A methionine on the face of a helix, with a long, flexible side chain that can mould itself to a hydrophobic partner, lay in the middle of this site on the archaeal DNA/RNA-binding protein Alba. The binder was a nanobody of 113 residues, numbered here sequentially and not by an antibody scheme. Every structure and every verdict on binding came from prediction, and nothing was measured.

The target sequence: MVQAAPSEEKGFQERRPERTSPPNHIYVGKKPVMSYAMSALIQLTQSDEIVVKARGMAISRAVDVAEIVSKRLGNNAFTVKDIKIDTELVGAGEEARNVSTIEIVVGKK

The starting nanobody: QVQLQESGGGLVQAGGSLRLSCAASGNTISGNVMGWYRQAPGKEREFVAAISSFGITFYADSVKGRFTISRDNAKNTVYLQMNSLKPEDTAVYYCASINHGYWGQGTQVTVSS

Backbone model:
Amino acid sequence: MVQAAPSEEKGFQERRPERTSPPNHIYVGKKPVMSYAMSALIQLTQSDEIVVKARGMAISRAVDVAEIVSKRLGNNAFTVKDIKIDTELVGAGEEARNVSTIEIVVGKK
Amino acid sequence: QVQLQESGGGLVQAGGSLRLSCAASGNTISGNVMGWYRQAPGKEREFVAAISSFGITFYADSVKGRFTISRDNAKNTVYLQMNSLKPEDTAVYYCASINHGYWGQGTQVTVSS
């Protein structure tokens, strides 16, 4: 007799890009914005561009990070190259919801 | 322009300590985000430590608790205190002005087992 598989089929597993993400992608979470900005600036010594990523309520913090890198810490050597906004489905089953996302590309002027 | 000159490297036994210095000339570094990077033979240059103009410090996980970055703006100098050294710390260490993209020439640190 085959053991019954779990009956859960709640839809898509939530995306977790940080496990396989490129080193120049900065996922903004709950750390101080200056910590993300420093990480981004450090990565810009090794990459031509970095991508600041966030979703939901972290979006305003991602904008802060990009501005700190380009205007404050970067001594005007860097600029925002592109901004992409989108929607992502987060969660599974009845708990699934659409969440706004942002990707901000910062690179050398 | 700023020029960065590292010093204090050398040969040390595992478990030992070294203090690296990075003297800046040509301009003040008081407003700069300063850092240390290292490159071992056959590997890419990697981040070690950084210090903001406000004194906030950041470290690579591999050196946390063992290395301390500091700055003395009056002397226009940045330091890296390296304690509990391991053979894996063997590398050329570079001082950098991270936000301006200036690099020193590097100083060799060799940790023998």

That methionine was the target's M38. In the starting model, the binder's V33 in CDR1 rested against M38 and L73, and F58 in CDR2 covered S35 and M38. From the framework, F47 met the target's I42 and Y37 hydrogen-bonded to T45. In CDR3, I98 lay on L41 and I42, while N99 and H100 reached the stretch from L73 to N75. All mutations were in the binder, and each mutant was made from, and compared with, the best design so far, called the baseline.

The first mutant combined F58L in CDR2 with I98E in CDR3. F58 had covered the target's S35 and M38, and I98 had lain against L41 and I42. The mutant was far inferior by the score, and no reliable pose emerged. A charged glutamate facing two hydrophobic side chains was the likelier culprit, although the two mutations were not separated.

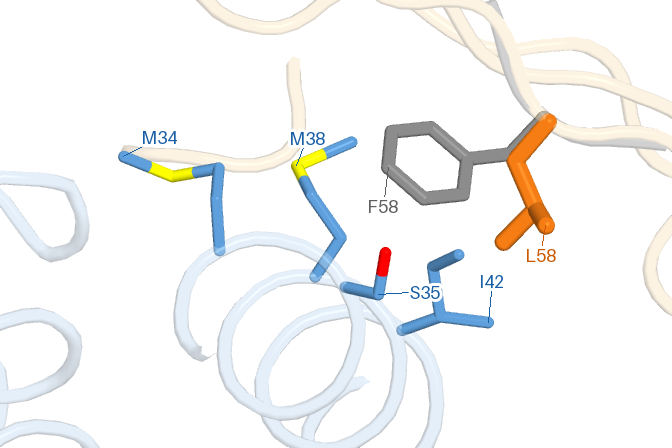
F58L, overlaid on the earlier pose, beside target M34, S35, M38 and I42, with the old side chain gray, the new one orange and the target's residues blue. Throughout, dashed lines are the polar contacts of just the one model drawn; the text goes by what most predictions agree on, which may be fewer bonds.

Next, F54W enlarged a CDR2 residue that had no steady contact, and I98D replaced the isoleucine facing L41 and I42. Predicted binding was much weaker, again without a dependable pose. Aspartate, like glutamate, is costly to take out of water, and these hydrophobic neighbours probably offered nothing in return.

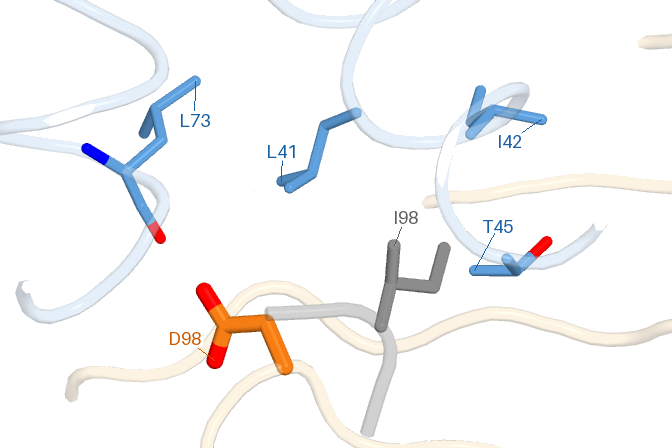
I98D, overlaid on the earlier pose, with target L41, I42, T45 and L73.

V33I and I98L changed the valine on the target's M38 and L73 and the isoleucine on L41 and I42. The score was essentially unchanged, so the starting design remained the baseline. I33 kept both partners, while L98 lay against I42 and T45. Exchanging one aliphatic side chain for another apparently preserved the fit.

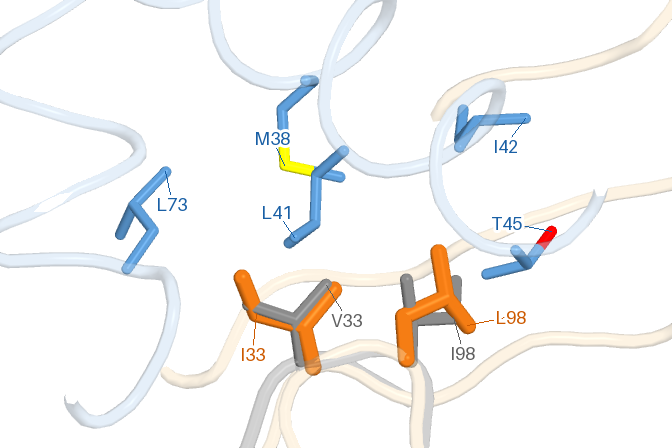
I98L and V33I with target M38, L41, I42, T45 and L73.

F54E and F58S replaced two aromatic rings in CDR2, the first without a steady partner and the second on S35 and M38. This mutant was predicted to bind more tightly and became the baseline. E54 only grazed the target's M34, and S58 brushed M38 and I42. Such light contacts did not explain the gain, but the ring at 58 was evidently dispensable.

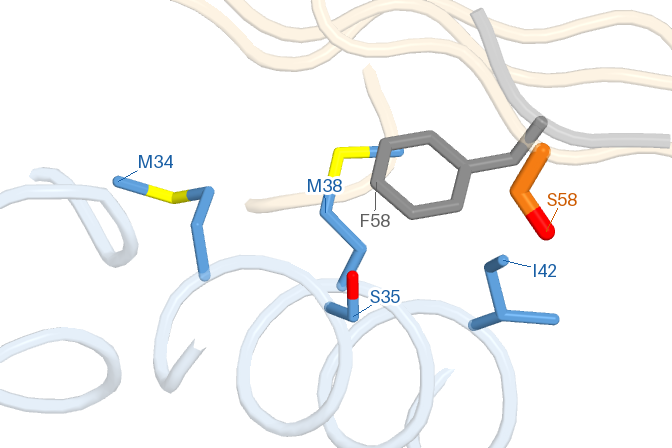
F58S with target M34, S35, M38 and I42.

I56G removed a CDR2 side chain that lay on M34 and M38. With it came N99V in CDR3, where the asparagine had touched L73 and G74 and hydrogen-bonded to the L73 backbone. The pair was superior by the score and was carried forward. G56 scarcely reached M38, and V99 settled against G74 and F78.

The surrounding contacts shifted too. The binder's G31 backbone and N32 gained hydrogen bonds to the target's N75, and S52 met L73, while I98 left I42 and H100 lost its hold on N75. Less bulk at 56 and a hydrophobic group at 99 may together have let the nanobody reseat itself.

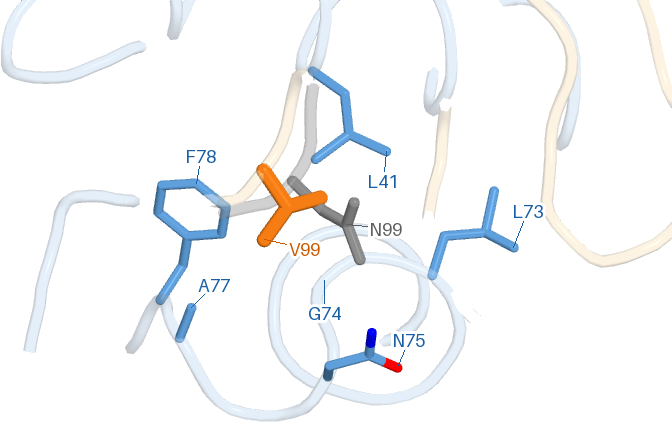
N99V with target L41, L73, G74, N75, A77 and F78.

H100Y was tried alone, at a CDR3 histidine that by then only skimmed N75. Predicted binding tightened, and this mutant took over as the baseline. Y100 hydrogen-bonded to N75, probably because the longer side chain could span a gap that histidine no longer could.

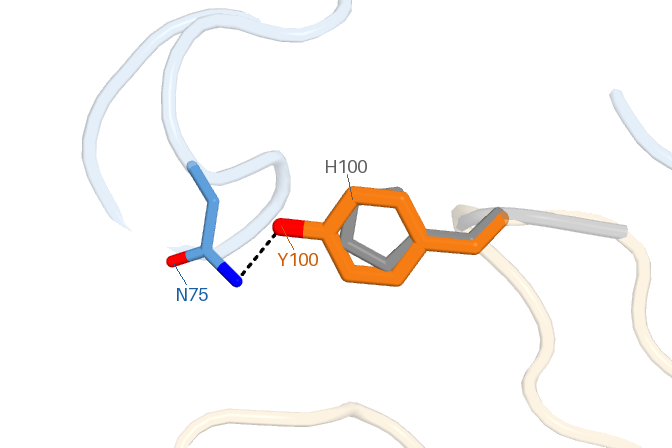
H100Y with target N75.

E54D shortened a CDR2 side chain by one carbon. In the current baseline, E54 formed a salt bridge with the target's R72 and lay against L73. By the score, the mutant was greatly inferior. D54 kept the salt bridge but lost L73, which suggested that the glutamate's length mattered as well as its charge.

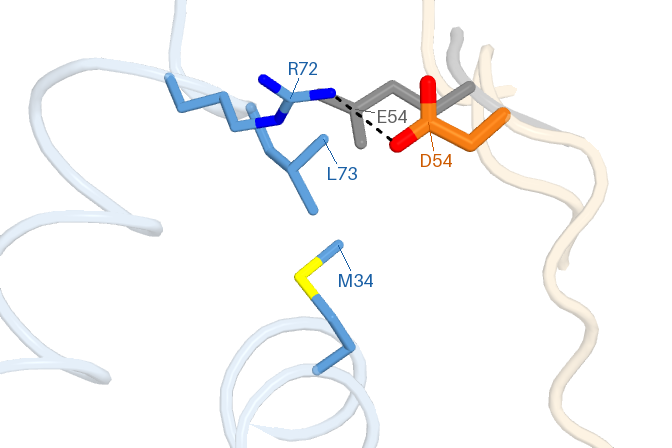
E54D with target M34, R72 and L73.

N32Y in CDR1 and G55R in CDR2 placed large side chains where N32 had only a faint contact with N75 and G55 had no steady partner. The mutant was predicted to bind far more weakly. Y32 still only grazed N75, R55 found no partner, and the binder's Y37 no longer lay against T45. The added bulk may have disturbed the loops, though the contacts hardly accounted for so large a drop.

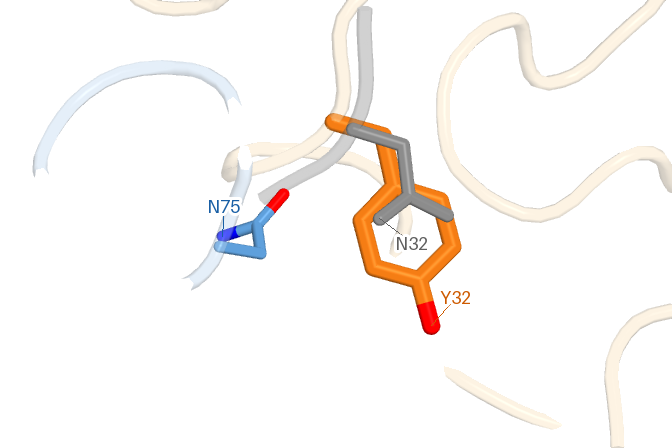
N32Y with target N75.

V33R and V99M replaced two valines, one resting on the target's M38 and the other on G74 and F78. The result was far inferior by the score, and the complex could not be modelled with confidence. Arginine would have brought a long, charged group onto hydrophobic surface, and methionine may have needed more room than valine. Either could have been responsible.

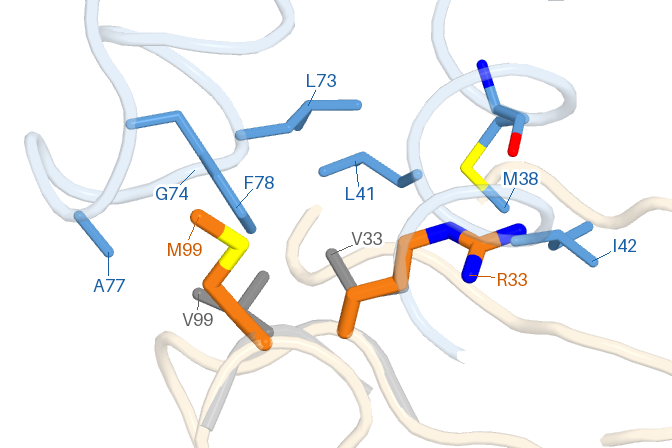
V99M and V33R, overlaid on the earlier pose, with target M38, L41, I42, L73, G74, A77 and F78.

I98N was a single mutation at the isoleucine that now lay on L41 and T45. Predicted binding fell sharply, and no trustworthy pose remained. Asparagine is uncharged and not far from isoleucine in size, so the likely lesson was that even a neutral polar group suited this patch poorly.

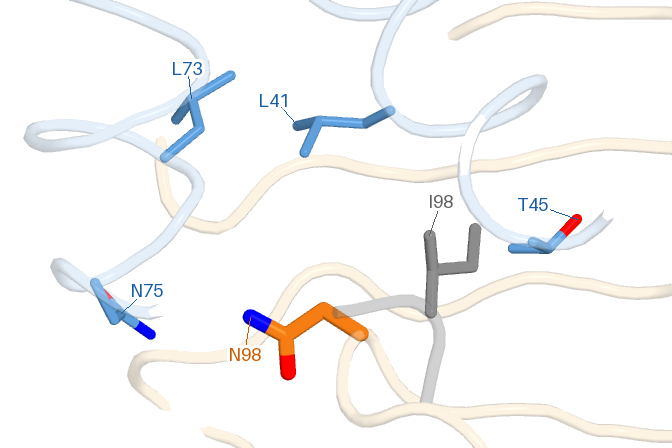
I98N, overlaid on the earlier pose, with target L41, T45, L73 and N75.

G56D and S58A both altered CDR2, where G56 brushed M38 and S58 rested against it. This mutant was inferior by the score. D56 reached the target's M34, and A58 kept M38. Elsewhere, V33 traded M38 for L41 and L73, and V99 gained L41, but the bond from G31 to N75 and the packing of Y37 on T45 were lost. A side chain at 56 may have nudged the binder out of its preferred seat.

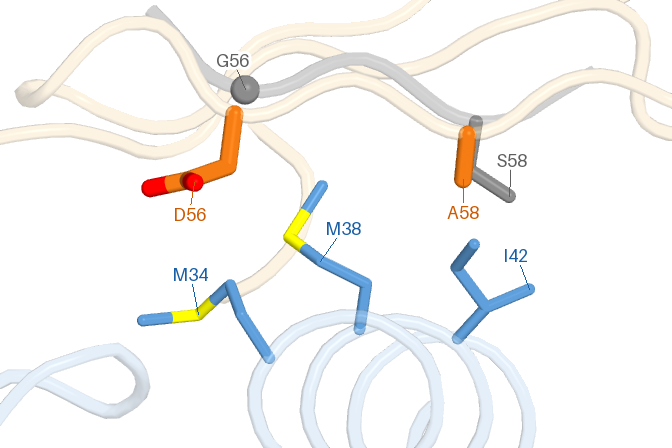
S58A and G56D with target M34, M38 and I42.

S52G and I98V each trimmed a side chain, the CDR2 serine on M38 and L73 and the CDR3 isoleucine on L41 and T45. Much weaker binding was predicted, with no convincing pose. Valine is hydrophobic but may have been too short, while glycine at 52 would have left a gap and loosened the loop. Their shares of the loss could not be told apart.

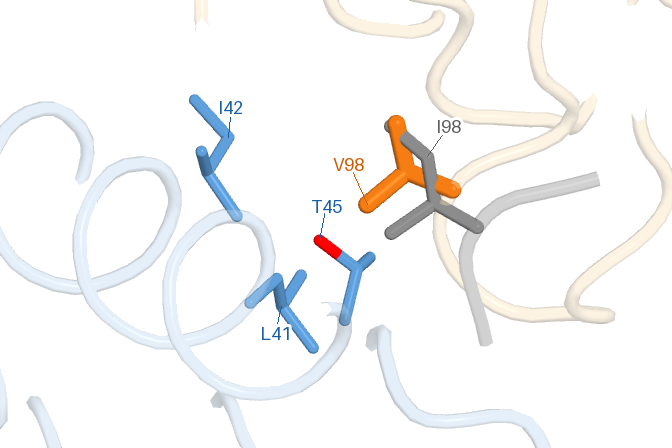
I98V with target L41, I42 and T45.

N32A was paired with E54D, changing the residue that grazed N75 and the one that engaged R72 and L73. The mutant proved far inferior by the score and had no reliable pose. Since E54D alone had already cost a great deal, this said little about alanine at 32.

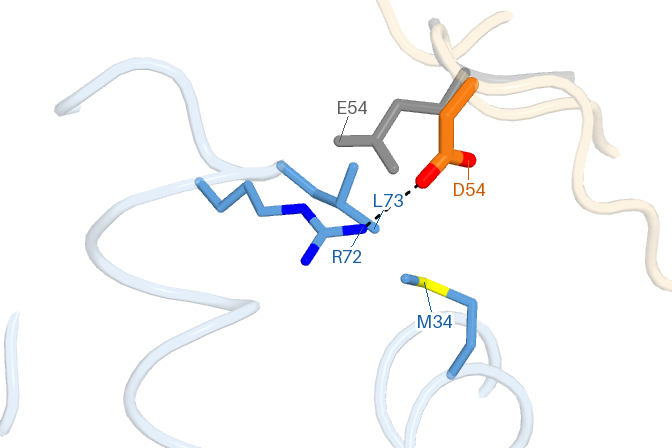
E54D with target M34, R72 and L73.

G56Y put a ring on the glycine near M38, and Y100H replaced the tyrosine bonded to N75. The pair was predicted to bind more weakly. Y56 lay against M34, and H100 made only glancing contact with N75. V33 and V99 gained L41, while V33 lost M38, G31 its bond to N75, and Y37 its packing on T45. The resemblance to the G56D mutant suggested that a side chain at 56 displaced the binder, though undoing H100Y probably contributed to the loss.

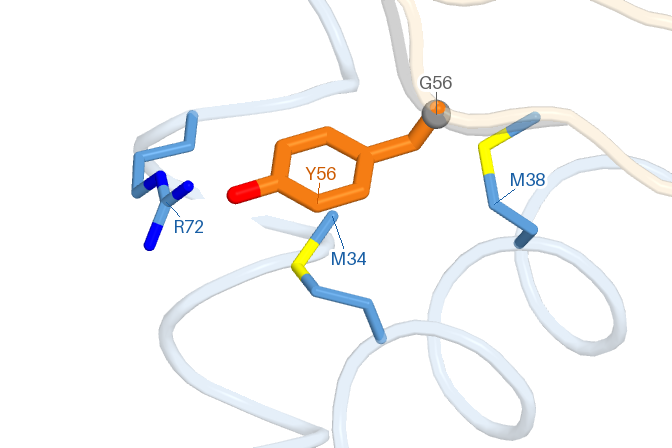
G56Y with target M34, M38 and R72, the old binder overlaid on the new pose.

G31R changed the CDR1 glycine whose backbone bonded to N75, and I98Y changed the isoleucine on L41 and T45. By the score this mutant was far inferior, and its placement on the target was uncertain. A rigid tyrosine ring may not have fitted where a branched aliphatic chain had, but the arginine could not be ruled out.

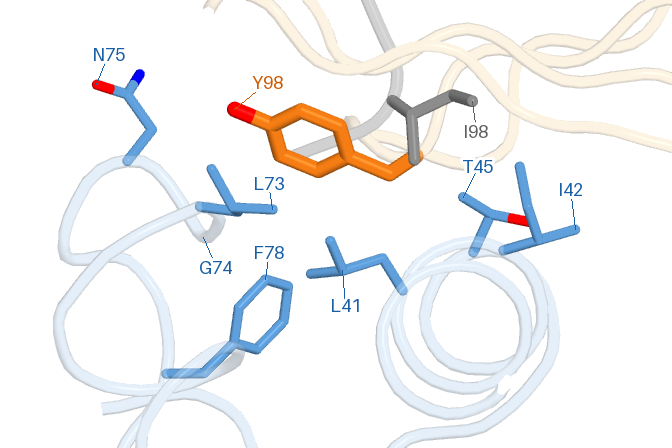
I98Y with target L41, I42, T45, L73, G74, N75 and F78.

G31Y and Y100S altered two residues that hydrogen-bonded to the target's N75, one through its backbone and one from CDR3. Binding was predicted to be much weaker. Y31 preserved the backbone bond, but S100 had no steady contact, and Y37 lost its packing on T45, as did I98 on L41. Serine was probably too short to reach N75, and bulk at 31 may have added to the cost.

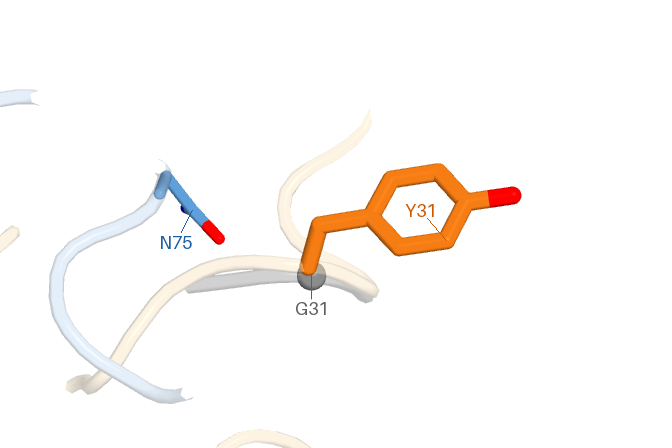
G31Y with target N75.

G31N and I98L also changed the glycine bonded to N75, this time together with the isoleucine on L41 and T45. The mutant was superior by the score and became the baseline. N31 kept the backbone bond, and L98 lay against I42 and T45. Leucine's different branching may have suited the reseated interface. However, I98L had brought no gain alongside V33I earlier, so neither mutation could take the credit alone.

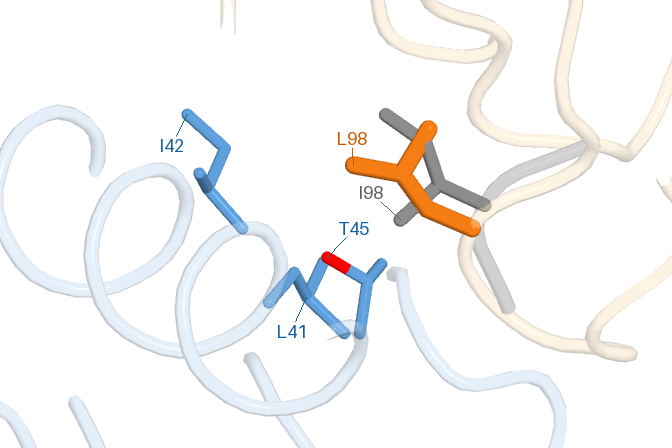
I98L with target L41, I42 and T45.

That mutant was the best design overall, and it was predicted, with a confidently modelled interface, to bind far more tightly than the start. It carried G31N, F54E, I56G, F58S, I98L, N99V and H100Y.

The final sequence: QVQLQESGGGLVQAGGSLRLSCAASGNTISNNVMGWYRQAPGKEREFVAAISSEGGTSYADSVKGRFTISRDNAKNTVYLQMNSLKPEDTAVYYCASLVYGYWGQGTQVTVSS

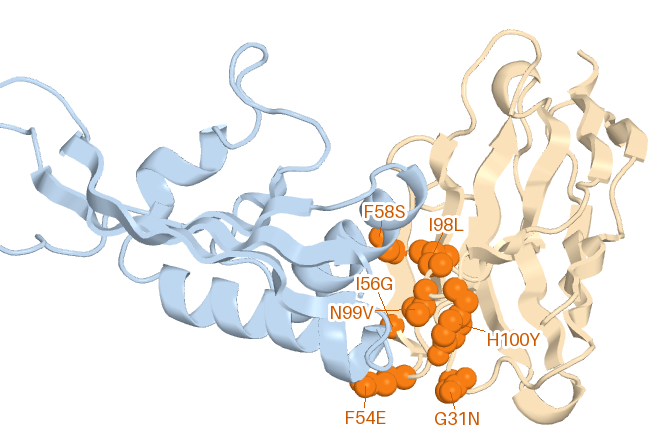
The whole final complex, with the target pale blue, the binder pale orange and the side chains that differ from the start as orange spheres.

The predictions favored a compact, largely hydrophobic surface against the target's M38, L41, I42 and T45. Binder position 98 did best with leucine or isoleucine, supported by V33 on M38, F47 and A50 on I42, and the Y37 hydrogen bond to T45. Valine at 99 covered G74 and F78, while CDR2 fared well with small residues, serine at 52 and 58 and glycine at 56.

Around that core, the predictions favored polar partners with enough reach: glutamate at 54 for the target's R72 and L73, and tyrosine at 100 for N75, which also bonded to the backbone of binder residue 31. The clearest things to avoid were a polar side chain at 98 and a shorter acid at 54. Paired mutations also argued, less firmly, against charge at 33 or 98, valine or tyrosine at 98, a short residue at 100, and added bulk at 31, 32, 55 or 56 beyond the asparagines already present in CDR1.